# A Minibinder for a Microviridae Nonstructural Protein

An aspartate on one of the target's helices presents its negative charge beside an alanine and an isoleucine, near a strand rich in isoleucines. This mixed surface belongs to a nonstructural protein from an unclassified member of the Microviridae, here paired with a 69-residue minibinder. All structures and binding effects below were model predictions, and experiments might show something different.

Target sequence: MEPQRKGIYAVRDLVADYILSGLIMENTDAPAIRAFHDALANPQSMLAQHPKDYVLLDLGEINLDTGVIIGATPIIIATGSSWLEQKERAEL

Starting binder: SKPFDYESKKNREFLKRYQRLFLAKKGLGKPPASGEKPDMAAIMEAFEIAVDFIENATDEEFLAWLAAQ

Structure prediction before any mutation:
Amino acid sequence: MEPQRKGIYAVRDLVADYILSGLIMENTDAPAIRAFHDALANPQSMLAQHPKDYVLLDLGEINLDTGVIIGATPIIIATGSSWLEQKERAEL
Amino acid sequence: SKPFDYESKKNREFLKRYQRLFLAKKGLGKPPASGEKPDMAAIMEAFEIAVDFIENATDEEFLAWLAAQ
């Protein structure tokens, strides 16, 4: 029986050059991306104020049986810039 | 050209796999040492190149890339 896992994600502020507090744990990248896009679309969210400043990172995973975290070189799985570009295309 | 579709599982998986290969080729395949900031310039480059490949690759290029994995 394979151990249960979750992905570990975080939003990075490219201007401040650090990740925002609060890791995101989701079974797959899809719900993490949706949460990130929803935040960009929400005027009450900090991310909506400067969307181009933010990227969503995949940082690794956690084994839910053992609590062991396996980190990886961060990669970008979504950007505020690409979200904004897609929003602008939809409005034409 | 078509915008990158984040709802496509195929696109998300190619995006991740392409970036990991690109970064490994630059000697960045392993996490930074404790206390070191990630090389965000390289990570941004990896993302931009991966998206460009996904948006512009022909079906033959996609199949070839998939077969090589």

At the start, the binder's first helix set Arg12 and Lys16 against that aspartate, the target's Asp29, and Arg20 against Asp58. Its second helix laid Ile43, Met44 and Phe47 on the target's Ile76, while its loops reached Asp17, Thr73 and the helix bearing Ser82. Each mutant was made from the best design so far, called the working design, and compared with it.

## L23D+K30S

The model predicted that L23D+K30S would greatly weaken the interface. The binder's Leu23 had only grazed the target's Thr73, Pro74 and Ile75, and aspartate brought a charge to this largely nonpolar edge. Ser30 lacked the backbone hydrogen bond that Lys30 had made with Thr73. Either change could have been costly, and the starting design was retained.

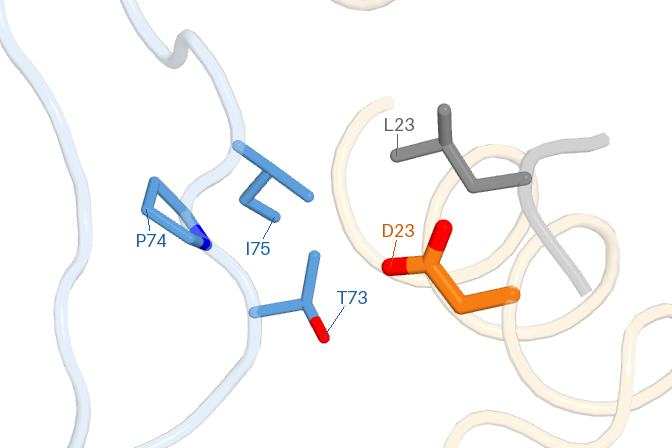
L23D beside the target's Thr73, Pro74 and Ile75, with the old side chain gray, the new one orange and target residues blue. The close-ups each come from a single predicted structure, whose polar contacts are dashed; the text follows the consensus of the predictions, so the two can differ.

## F14K+S34A

The predicted result of F14K+S34A was improved binding. Neither binder position held a steady contact with the target, before or after. Elsewhere, the binder's Ser1 gained a backbone hydrogen bond to the target's Arg89, while Phe4 and Tyr6 lost hold of Gln86. These shifts did not clearly explain the gain. Both swaps entered the working design.

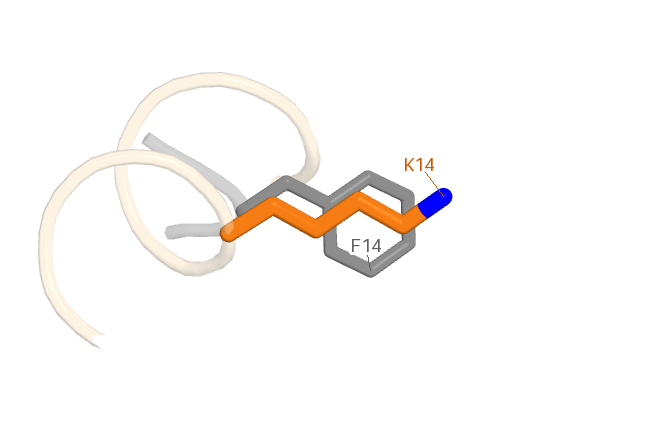
F14K, with no target residue close enough to be drawn.

## E7D+K10E

After E7D+K10E, the binder was expected to roughly match the working design in affinity. Both positions stayed clear of the target. The binder's Arg12 lost its salt bridge to the target's Asp29, but Lys16 packed against Asp29 and gained a bridge to Asp58, perhaps compensating. The swaps were not kept.

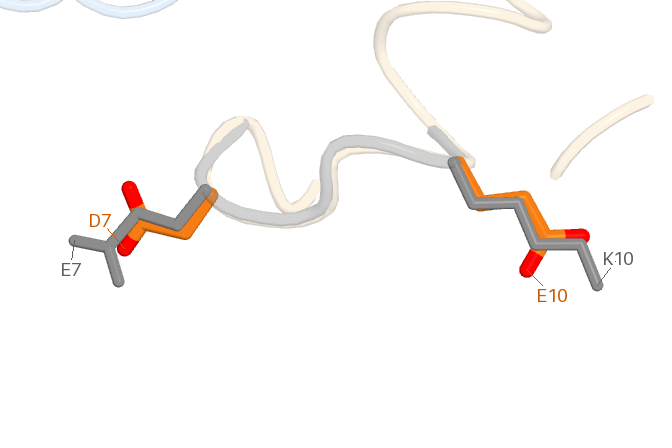
E7D+K10E, with no target residue near enough to appear.

## R20F+K37P

In the model, R20F+K37P severely weakened the interface. The binder's Arg20 had paired with the target's Asp58 and rested on Ile75, while Lys37 had made a salt bridge and a hydrogen bond to Asp17. Neither replacement kept a steady contact. Removing positive partners from two separate acidic sites probably accounted for the loss.

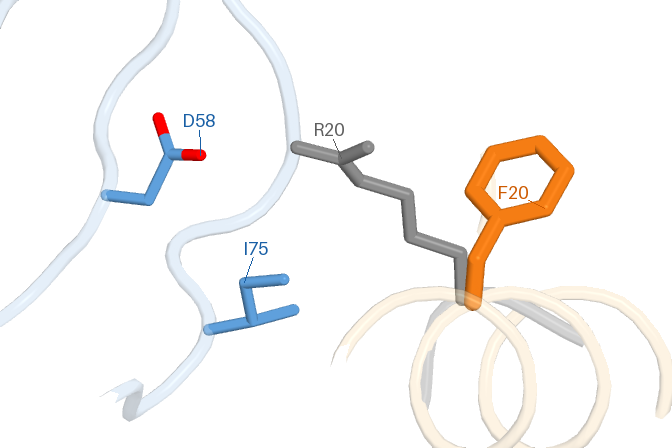
R20F with the target's Asp58 and Ile75.

## L28T+I43N

For L28T+I43N, the prediction was poorer binding. Thr28 lost the backbone hydrogen bond that the binder's Leu28 had made with the target's Thr73. Asn43 still touched Ile76, but exchanged isoleucine's packing on Pro74 for a hydrogen bond to its backbone. An amide may have been a poor trade on this nonpolar patch, though the binder's Arg12 and Arg20 also lost their salt bridges.

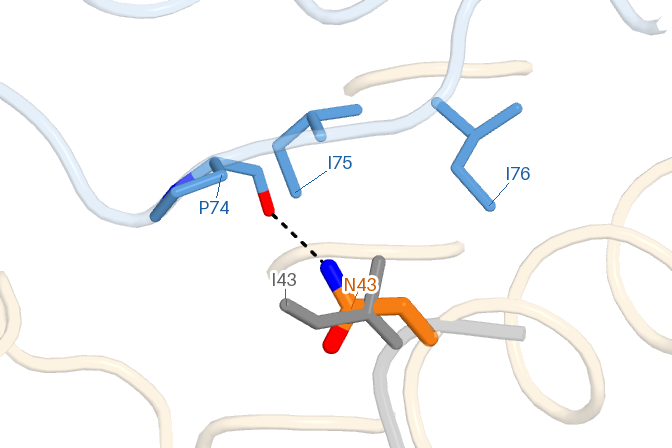
I43N with the target's Pro74, Ile75 and Ile76.

## N11D+M44L

With N11D+M44L, the binder gained predicted affinity over the working design. Position 11 made no steady target contact as either residue. Met44 had by now been packing only on the target's Ile76, whereas Leu44 reached Leu14 as well, and the binder's Phe4 and Tyr6 recovered their contacts with Gln86. The branched, less flexible leucine plausibly fitted the patch better, although its effect was not separated from that of Asp11. Both swaps were carried forward.

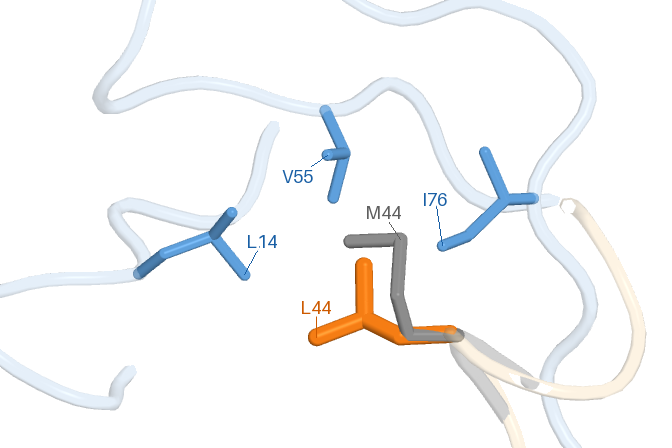
M44L with the target's Leu14, Val55 and Ile76.

## E7D+K10E

The model indicated that E7D+K10E, applied to the updated working design, left the interface about as strong. Again neither position engaged the target steadily, and again the binder's Arg12 let go of the target's Asp29 while Lys16 packed against it. That particular salt bridge therefore seemed dispensable in this setting. The working design stood.

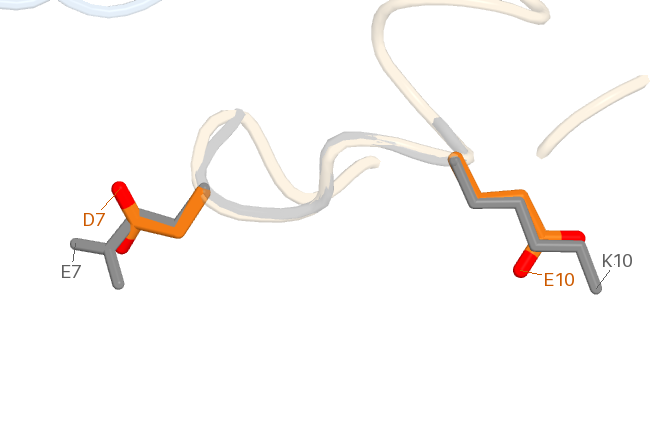
E7D+K10E, with no target residue within drawing range.

## F4L+L15V

The computed outcome of F4L+L15V was weaker binding. The binder's Leu4 preserved the hydrogen bond to the target's Gln86, which came from the backbone and needed no aromatic ring. Val15, however, only brushed Ile76 and Ile77, where Leu15 had packed on Ile77. Valine is shorter and less suited to helices, making it the likelier cause.

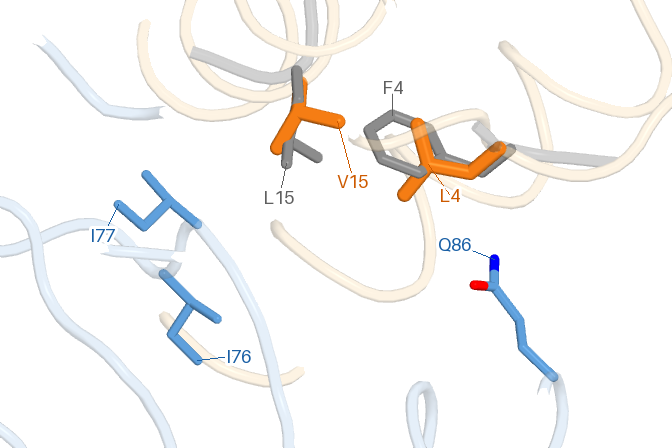
L15V and F4L with the target's Ile76, Ile77 and Gln86.

## R12F+P31E

After R12F+P31E, predicted affinity fell far below that of the working design. The binder's Arg12 had lain across the target's Asp29, Ala30 and Ile33, pairing its charged tip with Asp29. Phe12 kept only Ile33, and the binder's Tyr6 lost its packing on Ile33 and Ala78, suggesting that the new ring disturbed its neighbor. Glu31 retained proline's contact with Ala72 and added Gly71, so the visible damage centered on position 12.

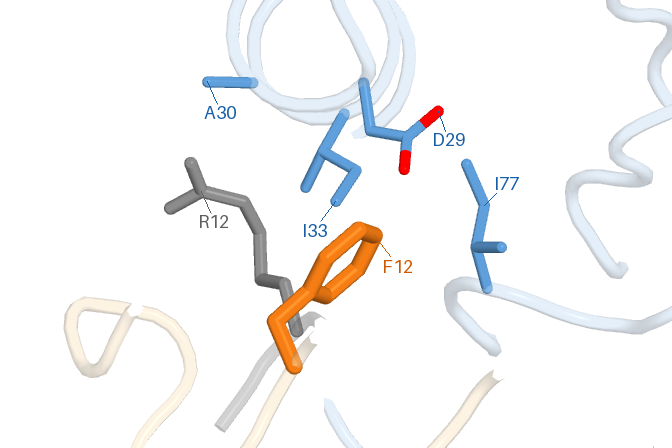
R12F with the target's Asp29, Ala30, Ile33 and Ile77.

## L15Y+F47E

According to the model, L15Y+F47E weakened the interface sharply. The binder's Tyr15 still packed on the target's Ile77, and Glu47 still lay against Ile76 and Thr79, as Phe47 had. The partners were the same but the chemistry was not: a carboxylate pressed against isoleucine sheds water with little in return. That probably hurt, and the bulkier Tyr15 may have contributed.

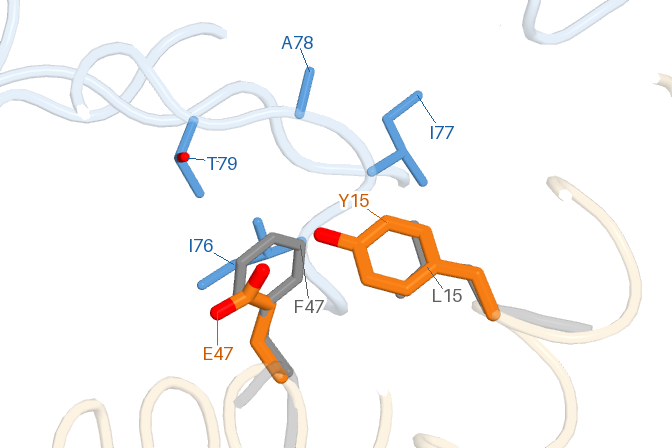
L15Y+F47E with the target's Ile76, Ile77, Ala78 and Thr79.

## R20E+K30P

The forecast for R20E+K30P was poorer binding. The binder's Glu20 could not pair with the target's like-charged Asp58 and scarcely reached Ile75. Pro30 preserved the backbone hydrogen bond to Thr73, which pointed to the charge reversal as the main cost. The binder's Lys16 picked up a bridge to Asp58, apparently without making up the difference.

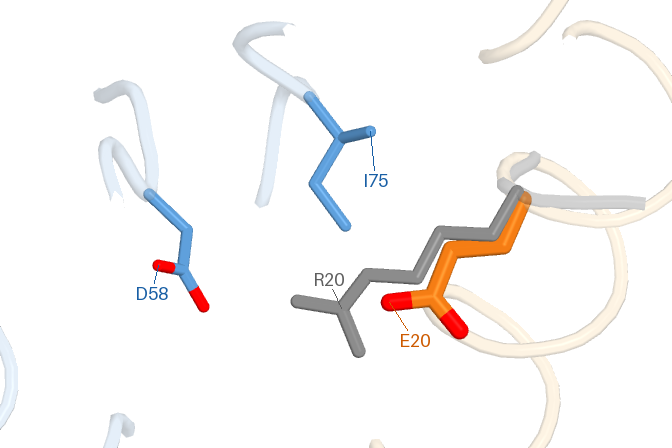
R20E with the target's Asp58 and Ile75.

## R12Y+L44F

Following R12Y+L44F, the binder showed a large loss in modelled affinity. Like phenylalanine before it, Tyr12 held only the target's Ile33, and the binder's Tyr6 again lost packing, this time on Ile33 and His37. Phe44 kept Leu14 and Ile76 and also reached Val55, so its own effect was unclear. The repeated disturbance suggested that rings fitted poorly at binder position 12.

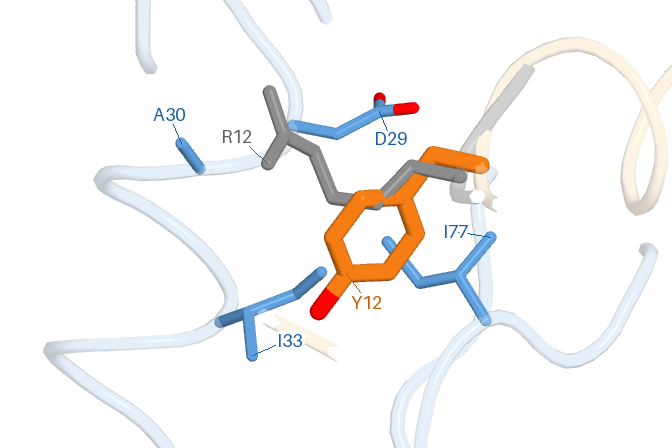
R12Y with the target's Asp29, Ala30, Ile33 and Ile77.

## L23V+K37F

The model judged the interface much weaker with L23V+K37F. The binder's Phe37 rested on the target's Asp17 but could supply neither lysine's salt bridge nor its hydrogen bond. Val23 withdrew from Pro74 and Ile75, keeping just a glancing touch on Thr73. The lost charge pair was the more evident explanation, although the earlier swap of Leu23 had also accompanied a large predicted loss.

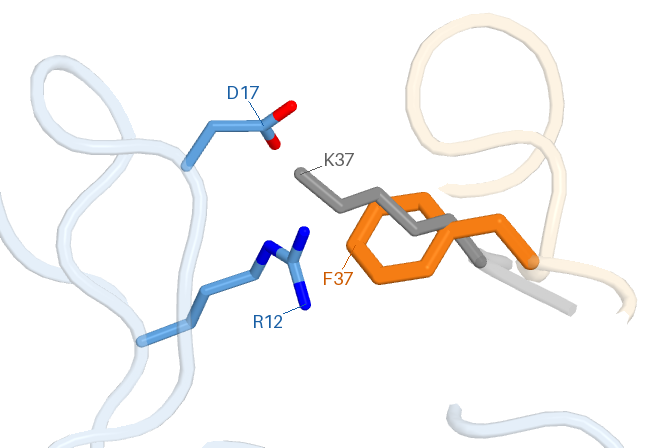
K37F with the target's Arg12 and Asp17.

## L15F+G29V

For L15F+G29V, the calculation pointed to reduced binding. The binder's Val29 kept glycine's hydrogen bond to the target's Thr73 and gained a backbone-to-backbone bond with it. Phe15, despite its size, merely skimmed Ile76 and Ile77. Leucine's shape may have mattered more than nonpolar bulk, though replacing a flexible loop glycine could also have introduced strain.

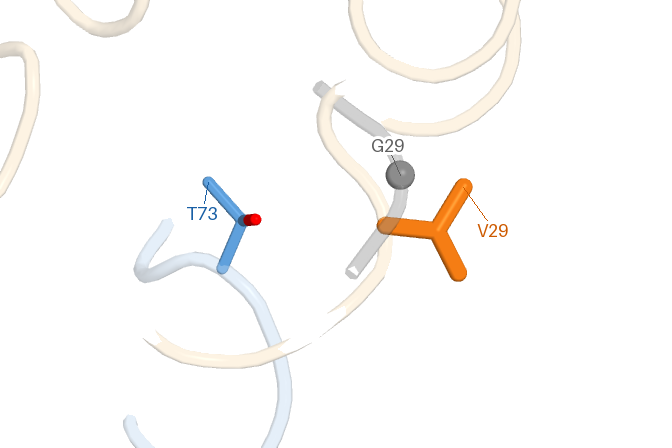
G29V with the target's Thr73.

## R12M+L15P

After R12M+L15P, expected affinity dropped steeply relative to the working design. The binder's Met12 packed on the target's Asp29, Ile33 and Ile77 but offered no charge. Pro15 lost steady contact altogether. Proline lacks the backbone hydrogen that a helix relies on, so it may also have distorted the binder's first helix.

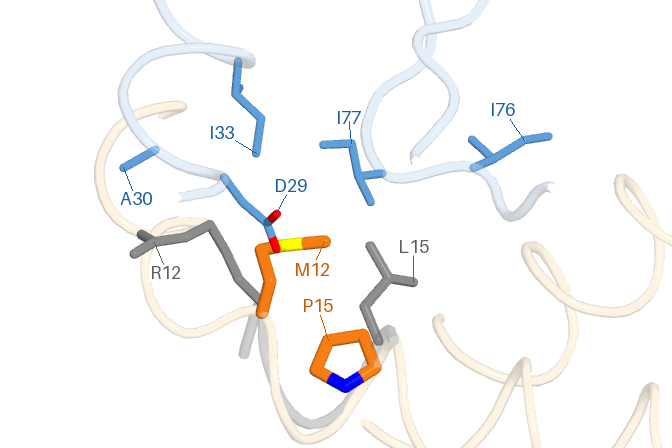
R12M+L15P with the target's Asp29, Ala30, Ile33, Ile76 and Ile77.

## K16H+P31W

The model predicted a weaker interface for K16H+P31W. The binder's His16, shorter than lysine and mostly uncharged, kept the target's Ile75 but lost Ile77 and the salt bridge to Asp29. The binder's Arg20 also parted from Asp58. Trp31 spread from Ala72 onto Leu59 and Gly71, but any benefit seemed too small to offset the missing charge pairs.

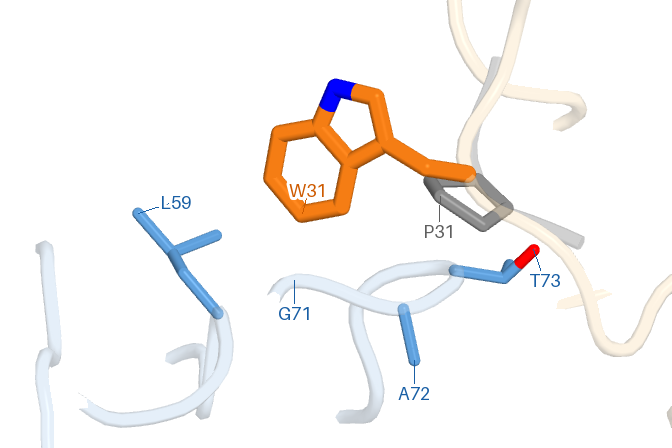
P31W with the target's Leu59, Gly71, Ala72 and Thr73.

## The final design

The best design carried F14K+S34A and N11D+M44L. It was predicted to bind far better than the start, with a confidently modelled interface, although Leu44 was the only new side chain in steady contact with the target.

Final binder: SKPFDYESKKDREKLKRYQRLFLAKKGLGKPPAAGEKPDMAAILEAFEIAVDFIENATDEEFLAWLAAQ

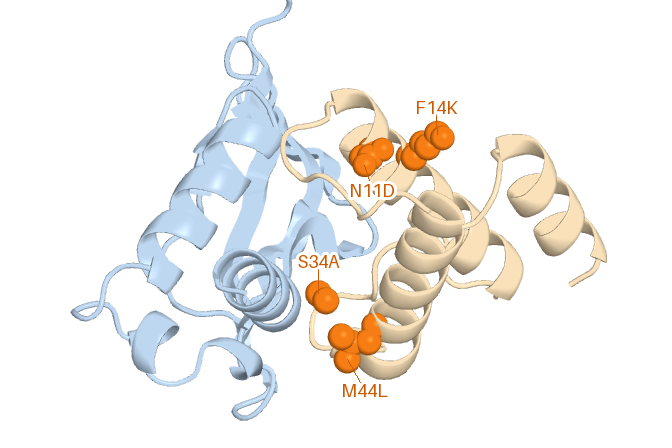
The final complex, with the target pale blue, the binder pale orange and the side chains that differ from the start as orange spheres.

## What the target wants

The predictions favored long, positive binder side chains at the target's aspartates: Arg12 and Lys16 at Asp29, Arg20 at Asp58 and Lys37 at Asp17. The first three also supplied nonpolar packing on nearby isoleucines.

Along the target's strand, they favored nonpolar partners, with the binder's Leu15 on Ile77, Ile43, Leu44 and Phe47 around Ile76, and Leu23 at the edge. The binder's Tyr6 packed among the target's Ile33, His37 and Ala78 and hydrogen-bonded to Ser82, while the backbone of binder residues 28 to 30 held Thr73.

Because swaps came in pairs, individual causes remained inferences. The predictions nonetheless argued against removing those positive charges, placing rings at binder position 12, replacing Leu15, or putting polar and acidic groups on the isoleucine strand. Binder positions 7, 10, 11, 14 and 34, away from the target, tolerated the swaps that were tried.